The target, a DRBM domain-containing protein from Trifolieae: MYKAQLQELCQRQMWNLPKYSTQQNGGLPHNPSFKASVVVNGVTFITSDAFKTTKEAQNQAALVAFTNLSSSPPSGTLSLHVFALFP

The starting binder, a 93-residue minibinder: SYIEAAVIALMDEVLKERGKDLNKVRYTPTVNKKERTLEILGEYEDDEDLTGAYNTIAIAEAKLDGGKMTEVSIYYEADNGDWEEVLRLENLQ

A model of the two together, with the target as the first chain:
Amino acid sequence: MYKAQLQELCQRQMWNLPKYSTQQNGGLPHNPSFKASVVVNGVTFITSDAFKTTKEAQNQAALVAFTNLSSSPPSGTLSLHVFALFP
Amino acid sequence: SYIEAAVIALMDEVLKERGKDLNKVRYTPTVNKKERTLEILGEYEDDEDLTGAYNTIAIAEAKLDGGKMTEVSIYYEADNGDWEEVLRLENLQ
Repeated sequence: MYKAQLQELCQRQMWNLPKYSTQQNGGLPHNPSFKASVVVNGVTFITSDAFKTTKEAQNQAALVAFTNLSSSPPSGTLSLHVFALFP
Repeated sequence: SYIEAAVIALMDEVLKERGKDLNKVRYTPTVNKKERTLEILGEYEDDEDLTGAYNTIAIAEAKLDGGKMTEVSIYYEADNGDWEEVLRLENLQ
């Protein structure tokens, strides 16, 4: 869902496609816990919650990125960079 | 290492039995010397995503003693998002 919306945004802006990274957030192999991050146009967005699967974590990272990037004007908004550094 | 290769071979069989294309699998081994364990993540390329993202679909944990594997468990992501133990070998020597 949000992975597709974020991809479409990147294509429209002529940015590189989103690049996802997943990290284990504790847990055990029988009950793992994952967080994800996504890099869009040099900005990293990270999930605050942990999820049982990497797909859920990635979709949430995409939501965070899409929400933040769609609410900012495309013309050089300083607040976007500050927000991304202090999530 | 020979232990990593052995665990990967078991994971290959688990994934092949479940219809996965082994050419789309990437394995990431991690050794925890304090816990004396080897963990291997089996990541699978997502065909529905143009970004080429990988998703962890299997996790193996092997317990080590004196450079030998004594136990191994393989967990697989079920359709509902739960992780099921689909292989367990014990008392290996």

The site spans the target's helices (K3, Q7, T54, K55, Q58), strands (Y20, F34) and loops (including P29, H30, P32, K52, T53). The binder meets it with strands 3 to 5 and the loop before strand 3. All structures and binding outcomes here are predicted from modeled complexes, not measured. Changes are always to the binder, and the best design so far is the baseline.

## Round 1: position 41

L41Y replaces a strand 2 leucine that only grazes target Q24. Predicted affinity rises sharply, and this becomes the baseline. The tyrosine lies against target Q24 and F34, while binder E35 and E39 gain contact with target L28 and P29. The longer, aromatic side chain probably fills space that leucine cannot reach.

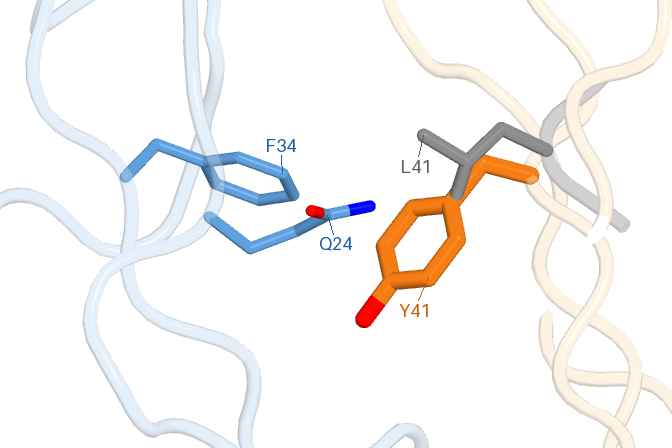
L41Y beside target Q24 and F34, with the old side chain gray, the new one orange and target residues blue. Dashes in these pictures mark polar contacts in a single prediction; the text goes by what most predictions agree on, which may be fewer bonds.

## Round 2: positions 55, 77 and 82

N55S, E77L and D82E come together. Binder N55 hydrogen-bonds to target T54 and Q58 and rests on K55; E77 touches target T53 and forms a salt bridge with K55; D82 brushes target K52. The variant ranks worse. Serine loses both hydrogen bonds and leucine loses the salt bridge, which apparently outweighs a new one from E82 to target K52.

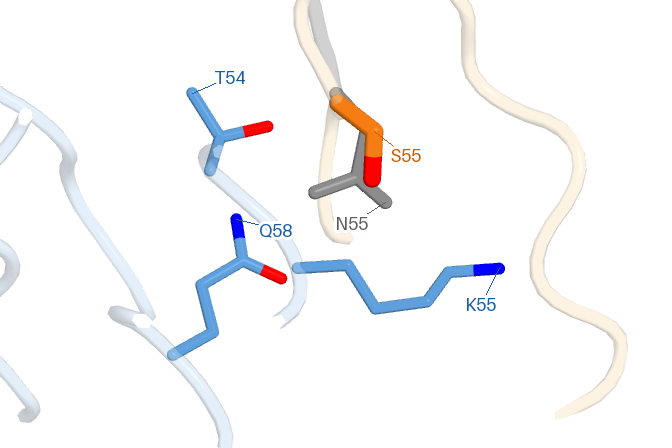
N55S with target T54, K55 and Q58.

## Round 3: position 55

N55H alters the same strand 3 asparagine, partner of target T54 and Q58, by itself. It scores below the baseline. Histidine keeps the bond to target T54 but not Q58, and binder L50 leaves target Q7. Asparagine's compact amide seems better shaped to serve both partners.

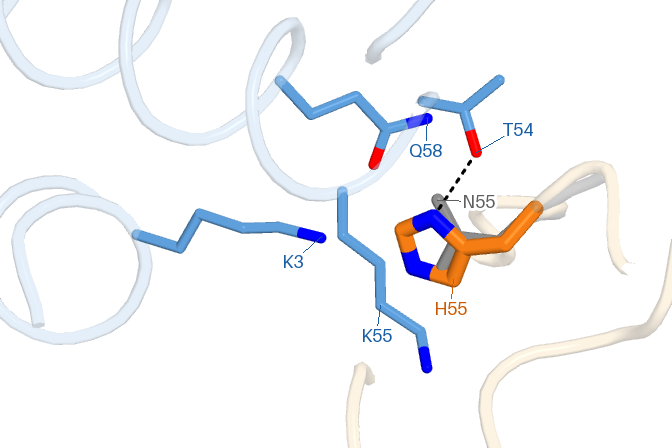
N55H with target K3, T54, K55 and Q58.

## Round 4: position 41

Y41S swaps out the ring lying against target Q24 and F34. The change is computed to be strongly unfavorable. Serine makes no lasting contact, and binder E35 and E39 lose target L28 and P29, although binder W83 gains target F34. A hydroxyl without the ring appears insufficient.

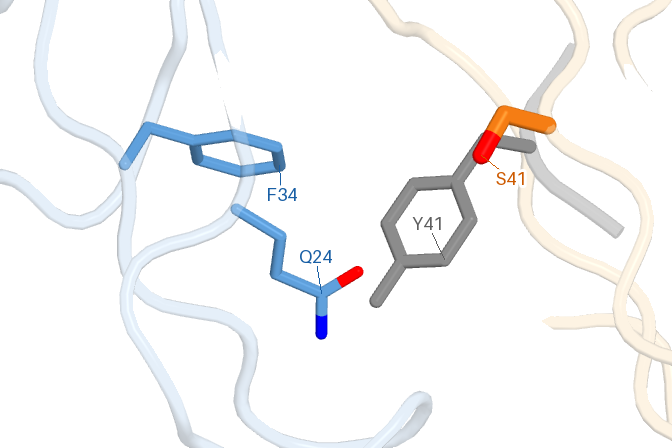
Y41S with target Q24 and F34.

## Round 5: positions 41, 54 and 56

Y41Q, Y54K and T56S are combined. Binder Y41 contacts target Q24 and F34, and Y54 makes a backbone hydrogen bond to target Q58. Binder T56 touches target F34 and makes a backbone bond to T54. The design ranks far worse, with no reliable placement on the target. Thinner coverage of target F34 is a plausible cause, but the changes cannot be separated.

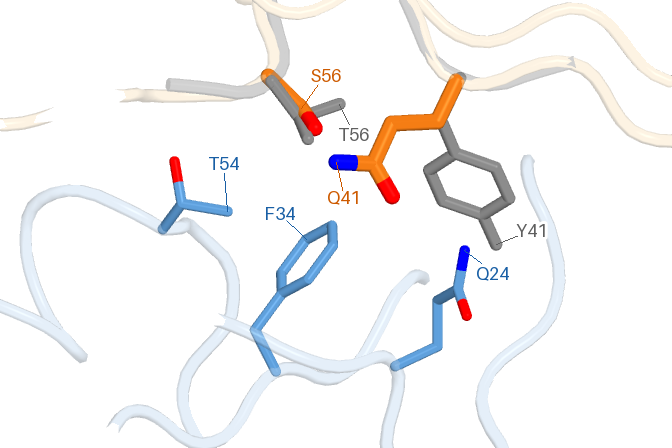
Y41Q and T56S, overlaid on the baseline pose, with target Q24, F34 and T54.

## Round 6: positions 51, 55 and 75

T51L, N55L and Y75S alter the binder's contacts with target P18 and Y20, with T54, K55 and Q58, and with P29 and H30, respectively. Predicted affinity falls steeply, and the modeled arrangement is uncertain. Leucine cannot make asparagine's side-chain hydrogen bonds and serine lacks tyrosine's ring; either could matter.

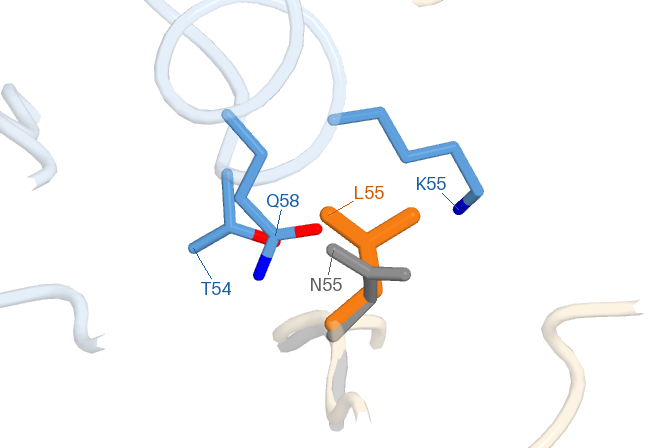
N55L, overlaid on the baseline pose, with target T54, K55 and Q58.

## Round 7: positions 35, 77 and 81

Next come E35S, E77Y and G81D. Binder E35 leans on target L28, E77 meets target T53 and K55, and G81 skims target K52 and T53. The variant scores far below the baseline and has no dependable docking position. Losing the charge that pairs with target K55 may contribute, as may crowding where glycine stood.

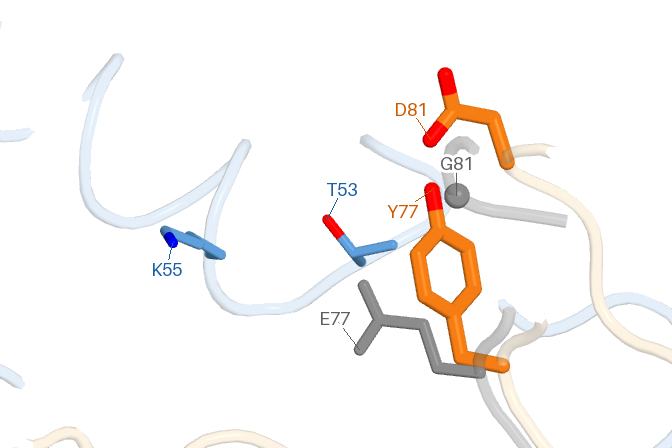
E77Y and G81D with target T53 and K55.

## Round 8: positions 30, 45 and 54

T30E, E45Q and Y54W are made together. Binder T30, on strand 1, grazes target Q24. In the loop, E45 has no lasting contact and Y54 bonds through the backbone to target Q58. This design ranks far better, and all three changes enter the baseline.

Binder E30 now hydrogen-bonds to target Q24, Q45 still touches nothing steadily, and W54 keeps the backbone bond; T51 loses target P18. The new hydrogen bond is a possible explanation, but this round does not isolate it.

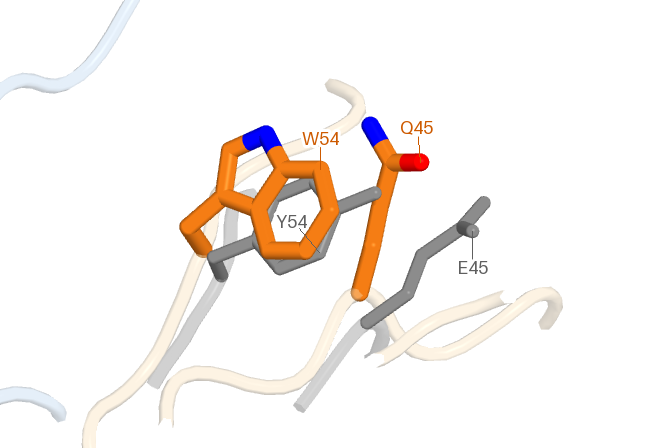
Y54W and E45Q, with no target residue near enough to be drawn.

## Round 9: positions 41, 53 and 61

Y41S, A53D and E61Y replace residues that touch target Q24 and F34, Y20, and P29, respectively. The set is computed to be strongly unfavorable, leaving no trustworthy pose. Y41S was costly alone and may be enough to explain this, so little can be said of the other two.

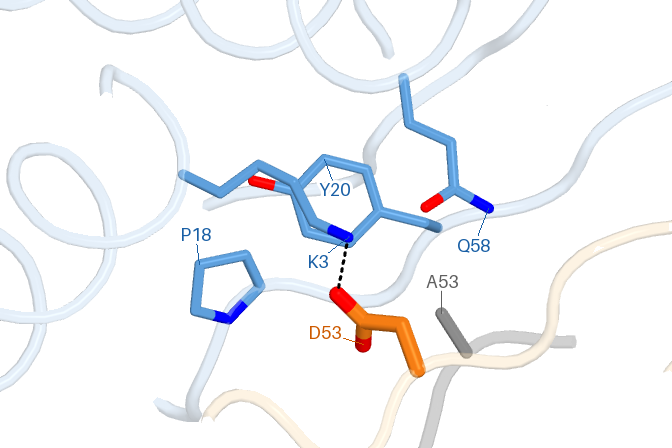
A53D with target K3, P18, Y20 and Q58.

## Round 10: position 75

Y75V changes the strand 4 tyrosine that rests against target P29 and H30. Predicted affinity falls sharply, and the binder's placement becomes uncertain. Aromatic rings stack well against proline and histidine, and valine is probably too short to cover this loop.

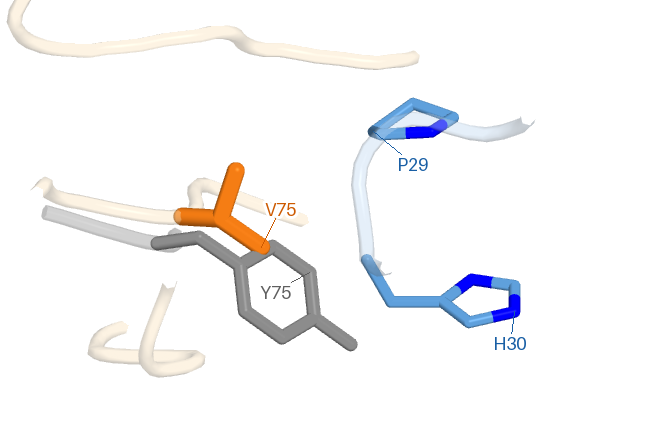
Y75V with target P29 and H30.

## Round 11: positions 39, 43 and 54

This round combines E39F, E43K and W54S. Binder E39 touches target P29, E43 brushes target T22, and W54 has its backbone bond to target Q58. The result ranks far worse. F39 and S54 keep those contacts, while K43 grazes target Q24. Despite gains elsewhere, binder Y41 loses target F34 and E35 loses target L28, which may account for part of the drop.

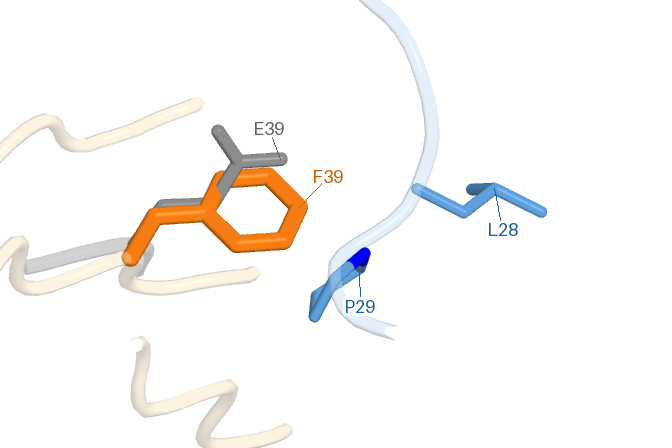
E39F with target L28 and P29.

## Round 12: position 30

E30T restores threonine in place of the glutamate bonded to target Q24. The ranking is essentially unchanged, and the baseline keeps E30. Threonine makes no lasting contact, so that hydrogen bond seems to add little. The gain in round 8 therefore probably comes from Y54W, E45Q or both, though their contacts do not show why.

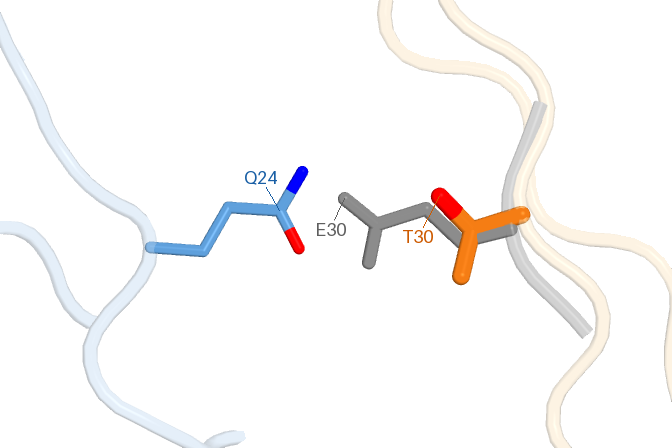
E30T with target Q24.

## Round 13: positions 56, 75 and 81

T56Y, Y75N and G81N act on the contacts with target F34 and T54, P29 and H30, and, faintly, K52 and T53. The variant scores below the baseline. Binder Y56 keeps the backbone bond and lies against target F34 and T54, and N81 reaches target E56. However, N75 only skims the target loop, and binder Y41 and E35 lose target F34 and L28. These losses likely outweigh the gains.

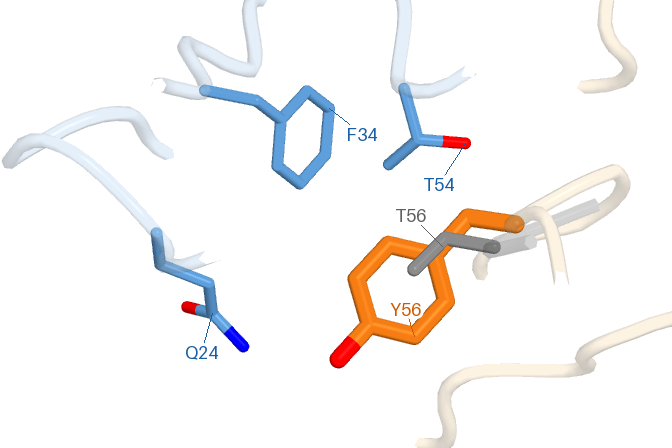
T56Y with target Q24, F34 and T54.

## Round 14: positions 30, 55 and 56

E30T, N55Y and T56I replace the binder's partners for target Q24, for T54, K55 and Q58, and for F34 and T54. Predicted affinity falls. T30 loses its contact, Y55 hydrogen-bonds to target K3 instead of T54 and Q58, and I56 retains threonine's contacts. Binder Y41 gains a bond to target Q24 but leaves F34, and E77 loses its salt bridge. Since E30T alone was neutral, the other two changes are the likelier causes.

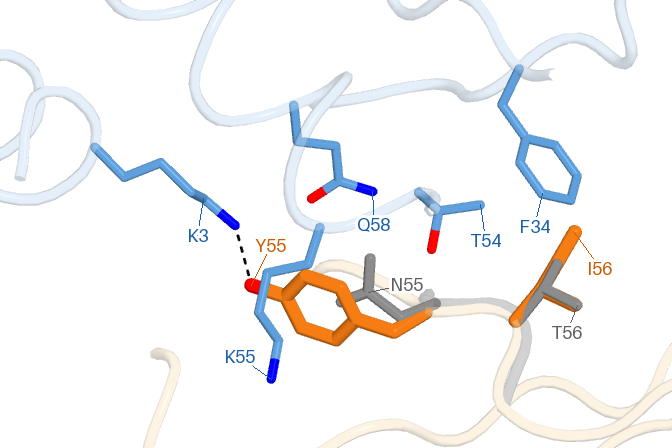
N55Y and T56I with target K3, F34, T54, K55 and Q58.

## Round 15: positions 35, 53 and 56

E35P, A53V and T56I alter residues touching target L28, Y20, and F34 and T54. The combination is computed to be unfavorable. P35 loses its contact, while V53 and I56 keep theirs. Binder D49 loses its salt bridge to target K3, T51 leaves target Y20, and Y41 again leaves target F34. That last loss accompanies every larger residue tried at binder position 56, hinting at crowding.

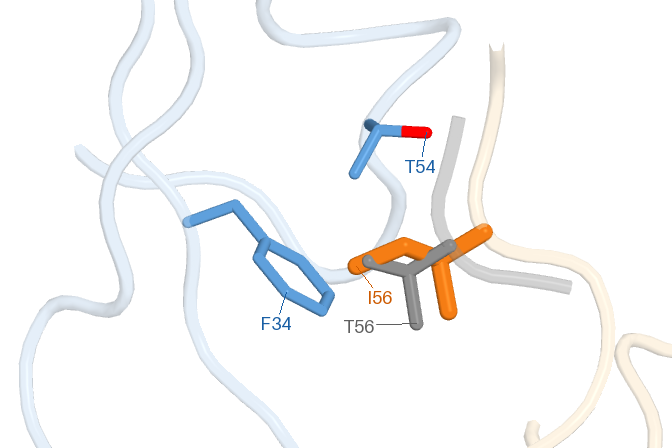
T56I with target F34 and T54.

## Round 16: position 56

T56D changes only the strand 3 threonine that touches target F34 and bonds through the backbone to T54. It ranks far worse, without a reliable modeled pose. Aspartate probably puts a poorly solvated charge against the phenyl ring, and it also suits a strand less well than threonine.

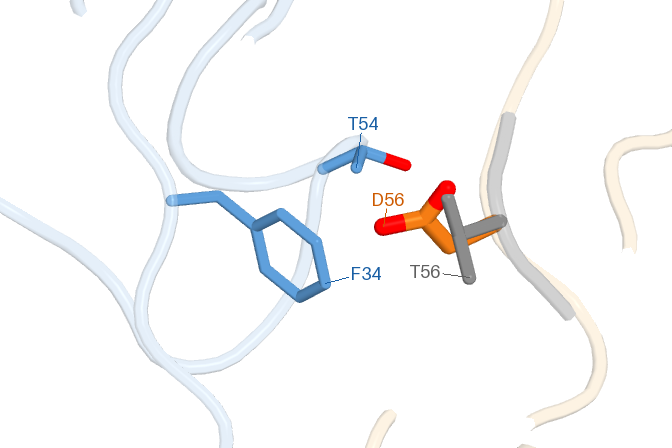
T56D, overlaid on the baseline pose, with target F34 and T54.

## What the target wants

The best design comes from round 8, carries T30E, L41Y, E45Q and Y54W, and ranks far better than the start: SYIEAAVIALMDEVLKERGKDLNKVRYTPEVNKKERTLEIYGEYQDDEDLTGAWNTIAIAEAKLDGGKMTEVSIYYEADNGDWEEVLRLENLQ

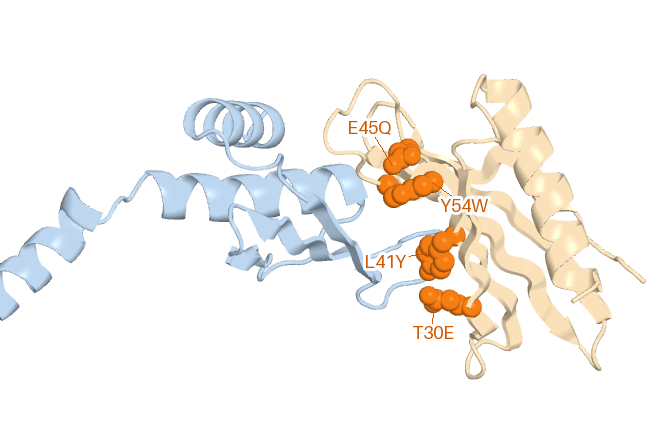
The final complex, with the target pale blue, the binder pale orange and side chains that differ from the start as orange spheres.

The predictions favor aromatic rings at binder positions 41 and 75, one against target Q24 and F34 and the other against P29 and H30. On strand 3, they favor asparagine at 55, bonding to target T54 and Q58, and a small, uncharged threonine at 56 beside target F34. W54 and Q45 are worth keeping together, although their separate roles are unresolved, while position 30 accepts glutamate or threonine.

In the final model, binder D49, E77 and D82 pair with target K3, K55 and K52, and binder I59 and W83 cover target P32, but none was tested alone. The predictions argue against small side chains at 41 or 75, aspartate at 56, replacing N55, and combinations that pull binder Y41 away from target F34.